A nanobody against a helix-turn-helix protein

Consider a phenylalanine near the end of a helix, its ring and its backbone both within reach of a binder. It belongs to our target, an HTH cro/C1-type domain-containing protein from the Bacteroidota/Chlorobiota group. Every structure and outcome here comes from computational prediction, and none from experiment.

Here is the target: MKSFKDIIREIRLQHGKVLREVAFGTGIDQTIINKFELGERKPSRKQVEKLATFYGLDNDELIIAWKSDLLYYDLKDERLSNQILEVAEQKIKYAKTKTSQKV

And here is the starting nanobody: QVQLVETGGGLVQPGGSLRLSCTASGFTISSYVMTWYRQAPGKQRELVAVIQKDDSDTNYTDSVRGRFTISRDNTKNMVYLQMNSLKPEDTAVYYCNVGAGNSWGQGTQVTVSS

In silico complex, binder last:
Amino acid sequence: MKSFKDIIREIRLQHGKVLREVAFGTGIDQTIINKFELGERKPSRKQVEKLATFYGLDNDELIIAWKSDLLYYDLKDERLSNQILEVAEQKIKYAKTKTSQKV
Amino acid sequence: QVQLVETGGGLVQPGGSLRLSCTASGFTISSYVMTWYRQAPGKQRELVAVIQKDDSDTNYTDSVRGRFTISRDNTKNMVYLQMNSLKPEDTAVYYCNVGAGNSWGQGTQVTVSS
């Protein structure tokens, strides 16, 4: 699976863009974009969305790549990672059920 | 078939104005970041103006800020570039595109000359 940093680096190179142009098109400082592509800095959700929109990438797919990378790095050395993810999924399902009932 | 067609270019004196139009077909522009680029003789194509999905969220290269205005009309599926206070250095072929750009039409020539 491609990581967030690899996706955004590869798409930029595929378009033949220098970092300055991506910064212009997204409103994100070019030094910060460079750090995203190197994996040295984590973007905000809004920054992920601006990158996806500028490159014509699916917004949800890029958010999933970004968030799954964050979870992977938090859990990669954790012995209980599968159990932790299962409990987290249950908590998310419960919160969505509660939100639907509050309509 | 996705297509973008630029019109409205011409010859104008320094200090003059032009309005470029971009007609989109094969997709609806309302869901996209729309962009204007330009290519001067002997130079690489450069991004000039960007309009995000939110029409109030625009950006410009420094050399045109305050002089050029990007806008769109989603009901006509058109993008515009209003160019005021034109200078000889604005002479270029102008292209519109979606975001980072993928394929390029013929563009529209803008020539600013005394």

Numbering runs sequentially along each chain, and mutations are always in the binder. That phenylalanine is target Phe54. Binder Ala100, in CDR3, rests against it and against target His15 and Tyr55, while Val33 in CDR1 lies on target Thr53. A second target ring, Phe24, meets binder Val50 and Asn59 from CDR2 and Leu47 and Thr61 from the framework. We compare each variant with the working design, the best so far.

1. If V33A, D57E and A100S are made, binding is predicted to be far better. Binder Ala33 forms a backbone-to-backbone hydrogen bond with target Thr53, where valine only packed. Glu57 in CDR2, one carbon longer than the aspartate that made no lasting contact, forms a salt bridge with target Lys50. Ser100 keeps the backbone bond to target Phe54 and adds hydrogen bonds to Phe54 and His15, though it gives up Tyr55 and a bond to Lys17. Elsewhere, binder Tyr32 and Asn102 gain contacts, while Thr61 and Gly101 each lose one. We cannot divide the credit, and all three mutations enter the working design.

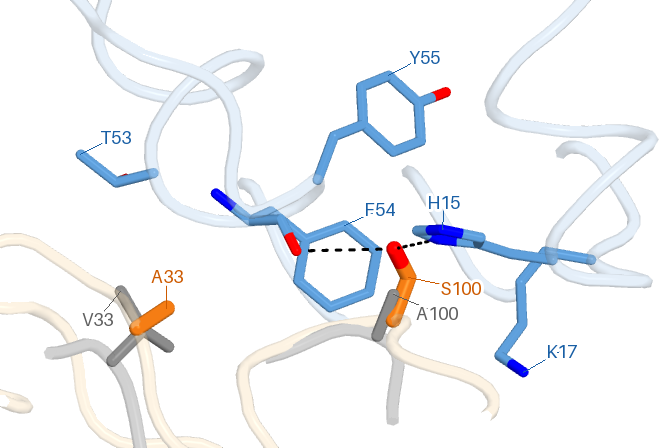
A100S and V33A near target His15, Thr53 and Phe54, with old side chains gray, new ones orange and target residues blue. Here and below, any dashes link polar atoms that lie close in one sampled model; the text counts only contacts that most of the models share.

2. Under G99D, S100G and G101A, predicted affinity drops steeply. No reliable pose emerges, so we can only reason from what was there. This CDR3 stretch loses the hydroxyl that bonded to the target, while both flanking glycines gain side chains, one a charge near target Phe54. We keep the working design.

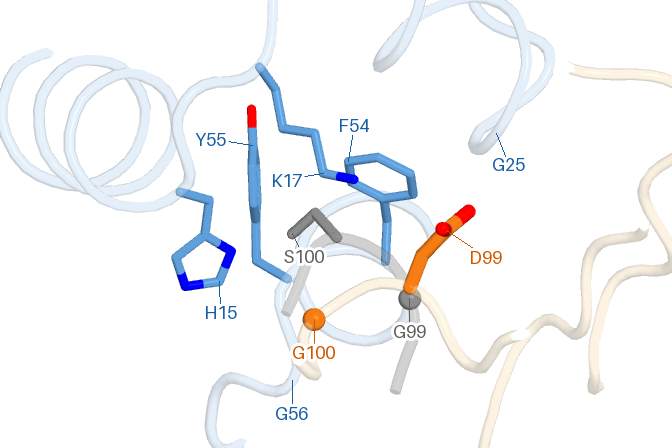
S100G and G99D near target His15, Lys17 and Phe54.

3. Relative to the working design, Y32T, A33S and E57G seem, in the model, to strongly disfavor complex formation. Again the binder cannot be placed with confidence. The tyrosine ring that lay on target Gly56 is gone, as is the charge that paired with target Lys50, and either loss could matter.

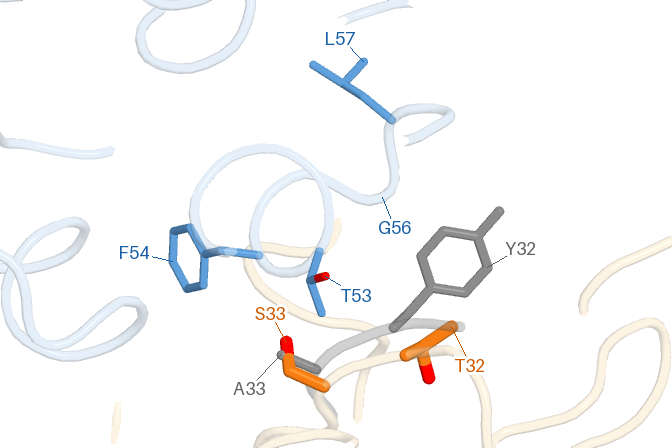
A33S and Y32T near target Thr53, Phe54 and Gly56.

4. With A33V and N102T, the complex is expected to form much less readily. Valine again packs on target Thr53 without the backbone bond, suggesting that a branched side chain holds the chains apart. In CDR3, Thr102 still touches target His15 but lacks asparagine's bond to the backbone of target Gln14. Binder Tyr32 also leaves target Gly56. Neither mutation stays.

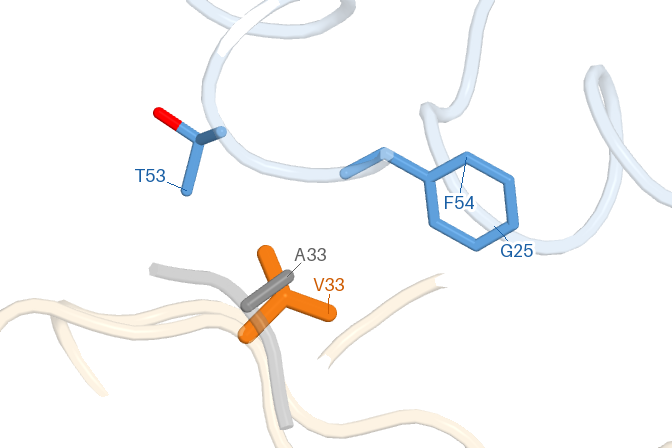
A33V near target Gly25, Thr53 and Phe54.

5. V50I and G101A likely make the nanobody a much looser binder in the model. Ile50 keeps valine's contacts with target Phe24 and Gly25 and also reaches Phe54, while Ala101 only grazes target His15. But binder Ala33 loses its backbone bond, and Leu47 leaves target Glu21. Perhaps the extra bulk shifts an already snug fit.

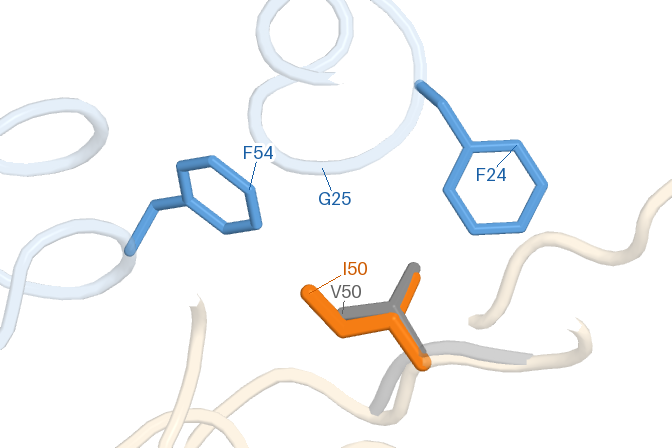
V50I near target Phe24, Gly25 and Phe54.

6. If we make Y32L, T35P and G101R, predicted binding is far poorer. Leu32 merely brushes target Gly56, Pro35 in CDR1 loses threonine's faint contact with target Phe54, and Arg101 hardly touches the target. Notice that binder Ser100, though unchanged, loses bonds to target His15 and Phe54. Proline may distort the strand that supports CDR3.

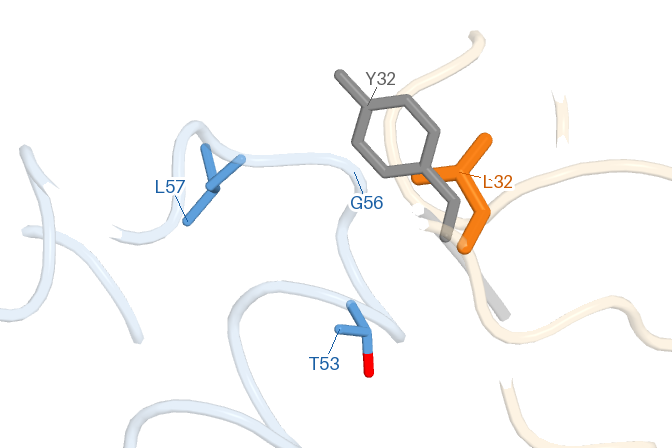
Y32L near target Thr53, Gly56 and Leu57.

7. Under Y32L, K53T and N59L, computed affinity falls sharply, with no trustworthy pose. Besides the tyrosine, we lose binder Lys53 in CDR2, which lay against target Thr53, and Asn59, which both packed on target Phe24 and bonded to its backbone. A leucine side chain can pack but cannot hydrogen bond.

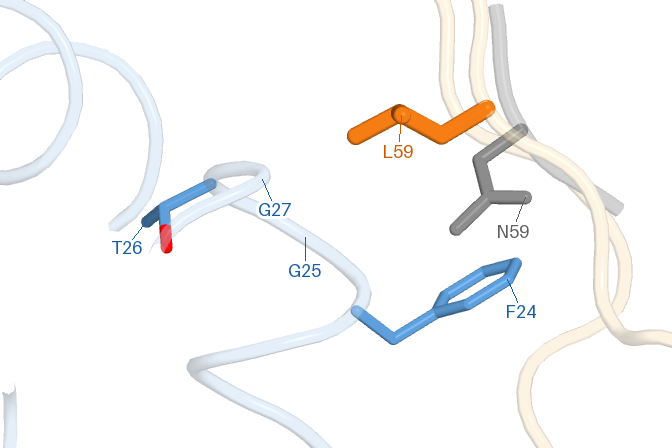
N59L near target Phe24, Gly25 and Thr26.

8. Relative to the working design, T28S and S56I are predicted to favor complex formation. Neither position, in CDR1 and CDR2 respectively, holds a lasting contact with the target before or after, so the contacts do not explain the gain. An effect on loop shape is possible. Both mutations join the working design.

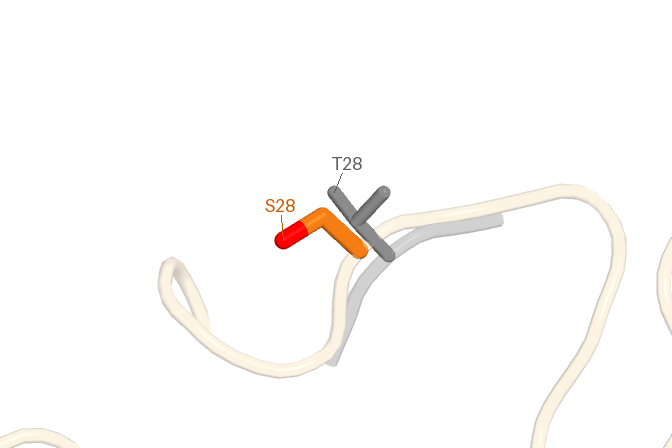
T28S, with no target residue close enough to be drawn.

9. With S31G, Y32I and N102L, the modelled complex forms far less readily, and its pose is uncertain. Binder Ser31 only brushed target Thr53. The likelier costs are the flat ring on target Gly56 and the amide bonded to target Gln14, both replaced by branched hydrocarbons.

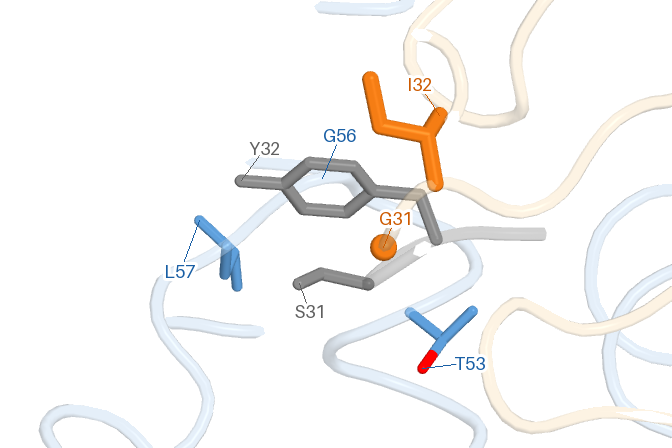
Y32I and S31G near target Thr53, Gly56 and Leu57.

10. N59L and N102T are expected to make a much looser binder. There is no dependable pose. The two asparagines bonded to the target backbone at Phe24 and Gln14, on opposite sides of the site. Leucine has no polar group and threonine is shorter, so plausibly both bonds go.

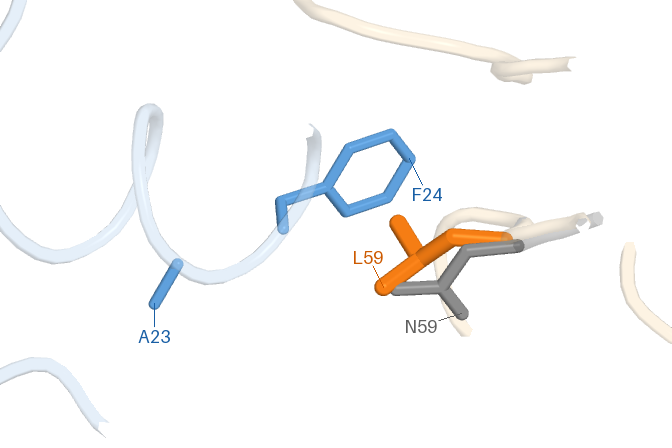
N59L near target Ala23 and Phe24, with the variant laid onto the earlier design's pose.

11. If Q52S and G99P are made, binding is predicted to be much poorer, and the arrangement is unresolved. Binder Gln52 in CDR2 bonded to the backbone of target Gly25, a distance serine probably cannot span. Proline also restricts the backbone right beside binder Ser100, where glycine left it free.

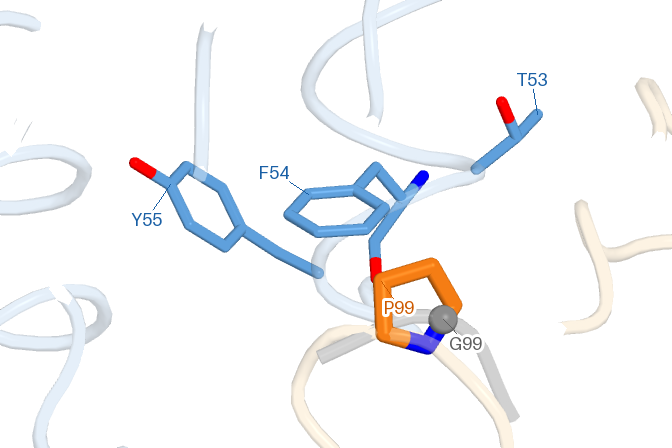
G99P near target Thr53, Phe54 and Tyr55, with the variant laid onto the earlier design's pose.

12. Under Y32A and E57S, predicted affinity moves far downward. Here we do have a pose to read. Ala32 no longer covers target Gly56, Ser57 has no partner in place of target Lys50, and binder Ala33 loses its bond to target Thr53. That bond apparently needs support from surrounding contacts.

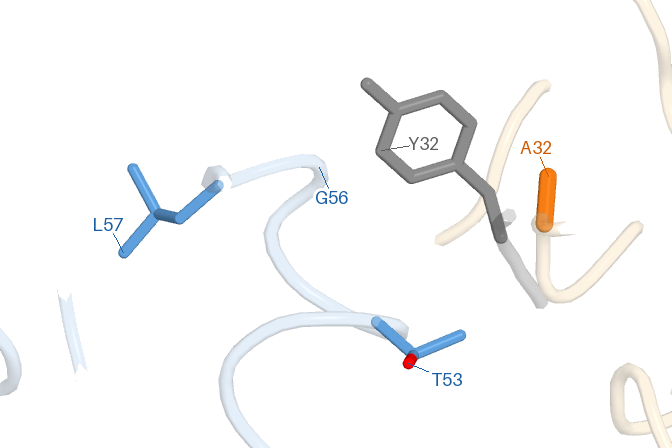
Y32A near target Thr53, Gly56 and Leu57.

13. Compared with the working design, E57W and N59Y are computed to strongly disfavor the complex. No convincing pose is found. Tryptophan cannot form the salt bridge with target Lys50, and tyrosine may be too large for asparagine's place against target Phe24.

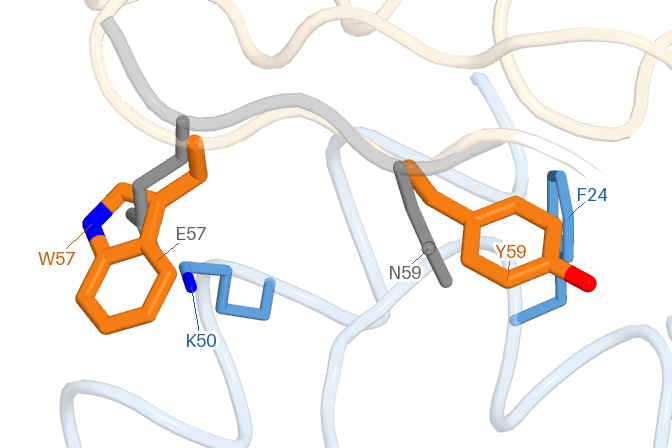
E57W and N59Y near target Phe24 and Lys50, with the variant laid onto the earlier design's pose.

14. With D55G, I56K and G101R, the complex is predicted to form about as readily as before. The two CDR2 positions remain without steady target contacts. Where glycine grazed target His15, Arg101 packs on target Gly56 and bonds to its backbone. So a long side chain can fit here, at least in this combination, but without a net gain we keep the working design.

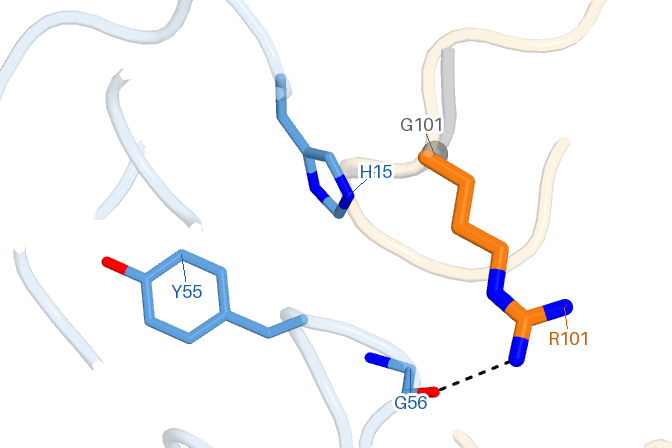
G101R near target His15, Tyr55 and Gly56.

15. S100H and G101R likely make a far looser binder, by prediction, and leave no reliable pose. Since arginine was just accommodated, suspicion falls on histidine. Serine fitted among target His15, Lys17 and Phe54, where a ring may simply lack room.

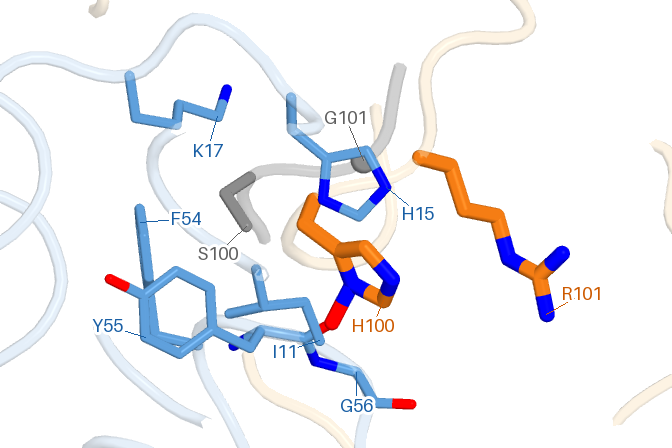
S100H and G101R near target His15, Lys17, Phe54 and Gly56.

16. If we make Y32E, N59L and S100V, expected binding is far poorer, with the binder's placement in doubt. Glutamate replaces the ring on target Gly56 with a charge, while leucine and valine remove side chains that bonded to target Phe24, His15 and Phe54. Any of these could be responsible.

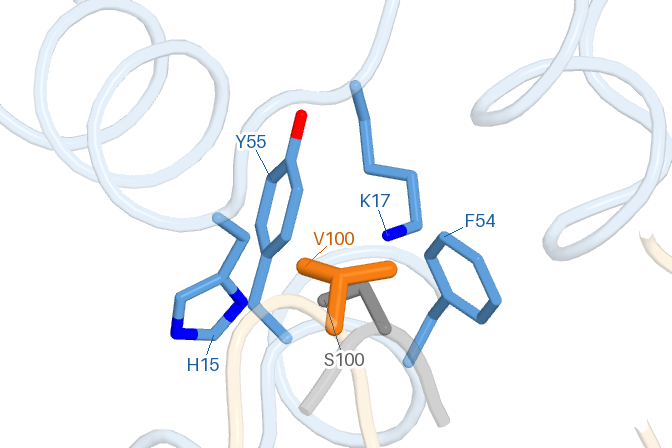
S100V near target His15, Lys17 and Phe54, with the variant laid onto the earlier design's pose.

17. Under N59F and S100H, computed affinity declines heavily, and again no pose is credible. An aromatic partner for target Phe24 may sound attractive, but both mutations put rings where small polar side chains bonded to the target backbone.

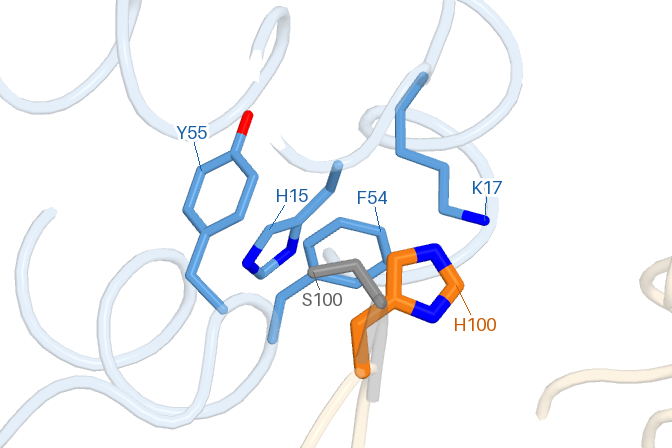
S100H near target His15, Lys17 and Phe54.

18. Relative to the working design, T35A and S100G are predicted to strongly disfavor complex formation. Gly100 keeps its backbone bonds to target His15 and Phe54 but loses serine's side-chain bonds and packing. Ala35 no longer brushes Phe54, and binder Asn102 lets go of target Gln14. Binder Tyr37, in the framework, trades packing on target Lys17 for a hydrogen bond. Backbone bonds at position 100 seem insufficient by themselves.

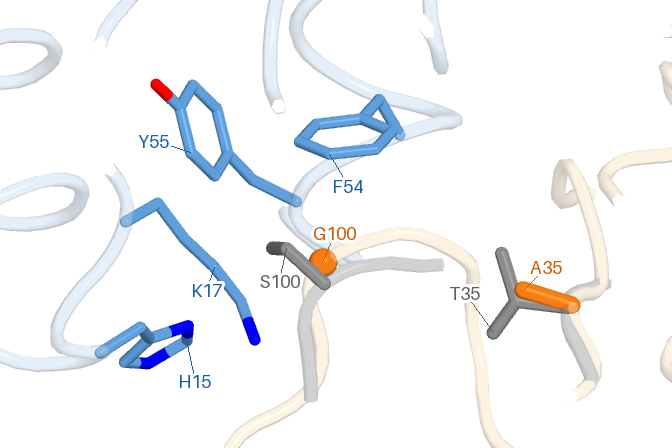
S100G and T35A near target His15, Lys17 and Phe54.

19. With Y32V, N59R and G99Q, the modelled complex forms much less readily, and no pose can be trusted. Valine shrinks the surface offered to target Gly56, arginine is much longer than the asparagine on target Phe24, and glutamine may crowd target Phe54.

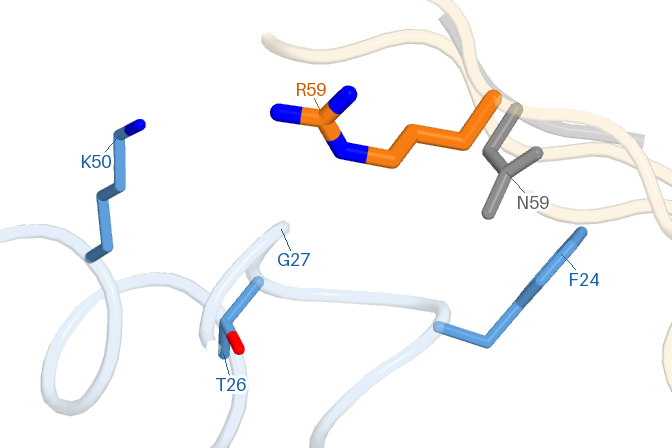
N59R near target Phe24, Thr26 and Lys50.

The best design overall is variant 8, carrying T28S, V33A, S56I, D57E and A100S. It is predicted to bind far better than the start, with a confidently modelled interface.

Its sequence is: QVQLVETGGGLVQPGGSLRLSCTASGFSISSYAMTWYRQAPGKQRELVAVIQKDDIETNYTDSVRGRFTISRDNTKNMVYLQMNSLKPEDTAVYYCNVGSGNSWGQGTQVTVSS

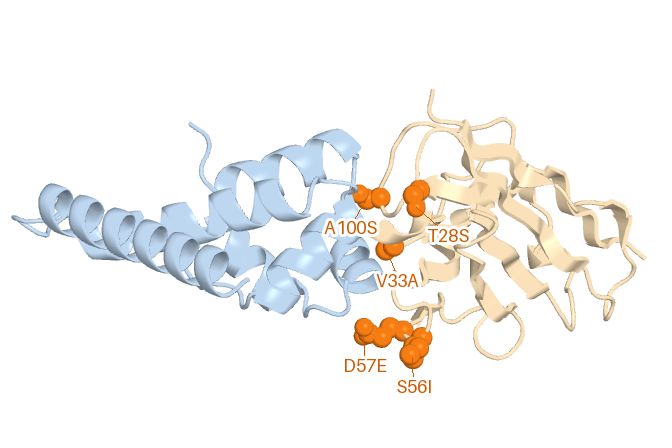
The whole final complex, target pale blue and binder pale orange, with side chains that differ from the start as orange spheres.

So what does this target want? Mutations always came in groups, so our reading of each position is an inference. At the center, the predictions favor a small hydrogen-bonding residue, Ser100, among target His15, Lys17 and Phe54, with a flexible Gly99 beside it. In CDR1 they favor a flat Tyr32 over target Gly56, and an Ala33 small enough to allow the backbone bond to target Thr53.

Around these, they favor amides that reach the target backbone: binder Gln52 to Gly25, Asn59 to Phe24 and Asn102 to Gln14. Binder Glu57 supplies a negative charge with enough reach for target Lys50. Binder Leu47 and Val50 cover target Phe24, while binder Tyr37 and Lys53 rest on target Lys17 and Thr53.

The predictions argue against enlarging positions 33, 50, 59, 99 or 100, trading the polar contacts for hydrophobic ones, replacing Tyr32, or putting proline at 35 or 99. Binder positions 28, 55, 56 and 101 appear to leave more freedom.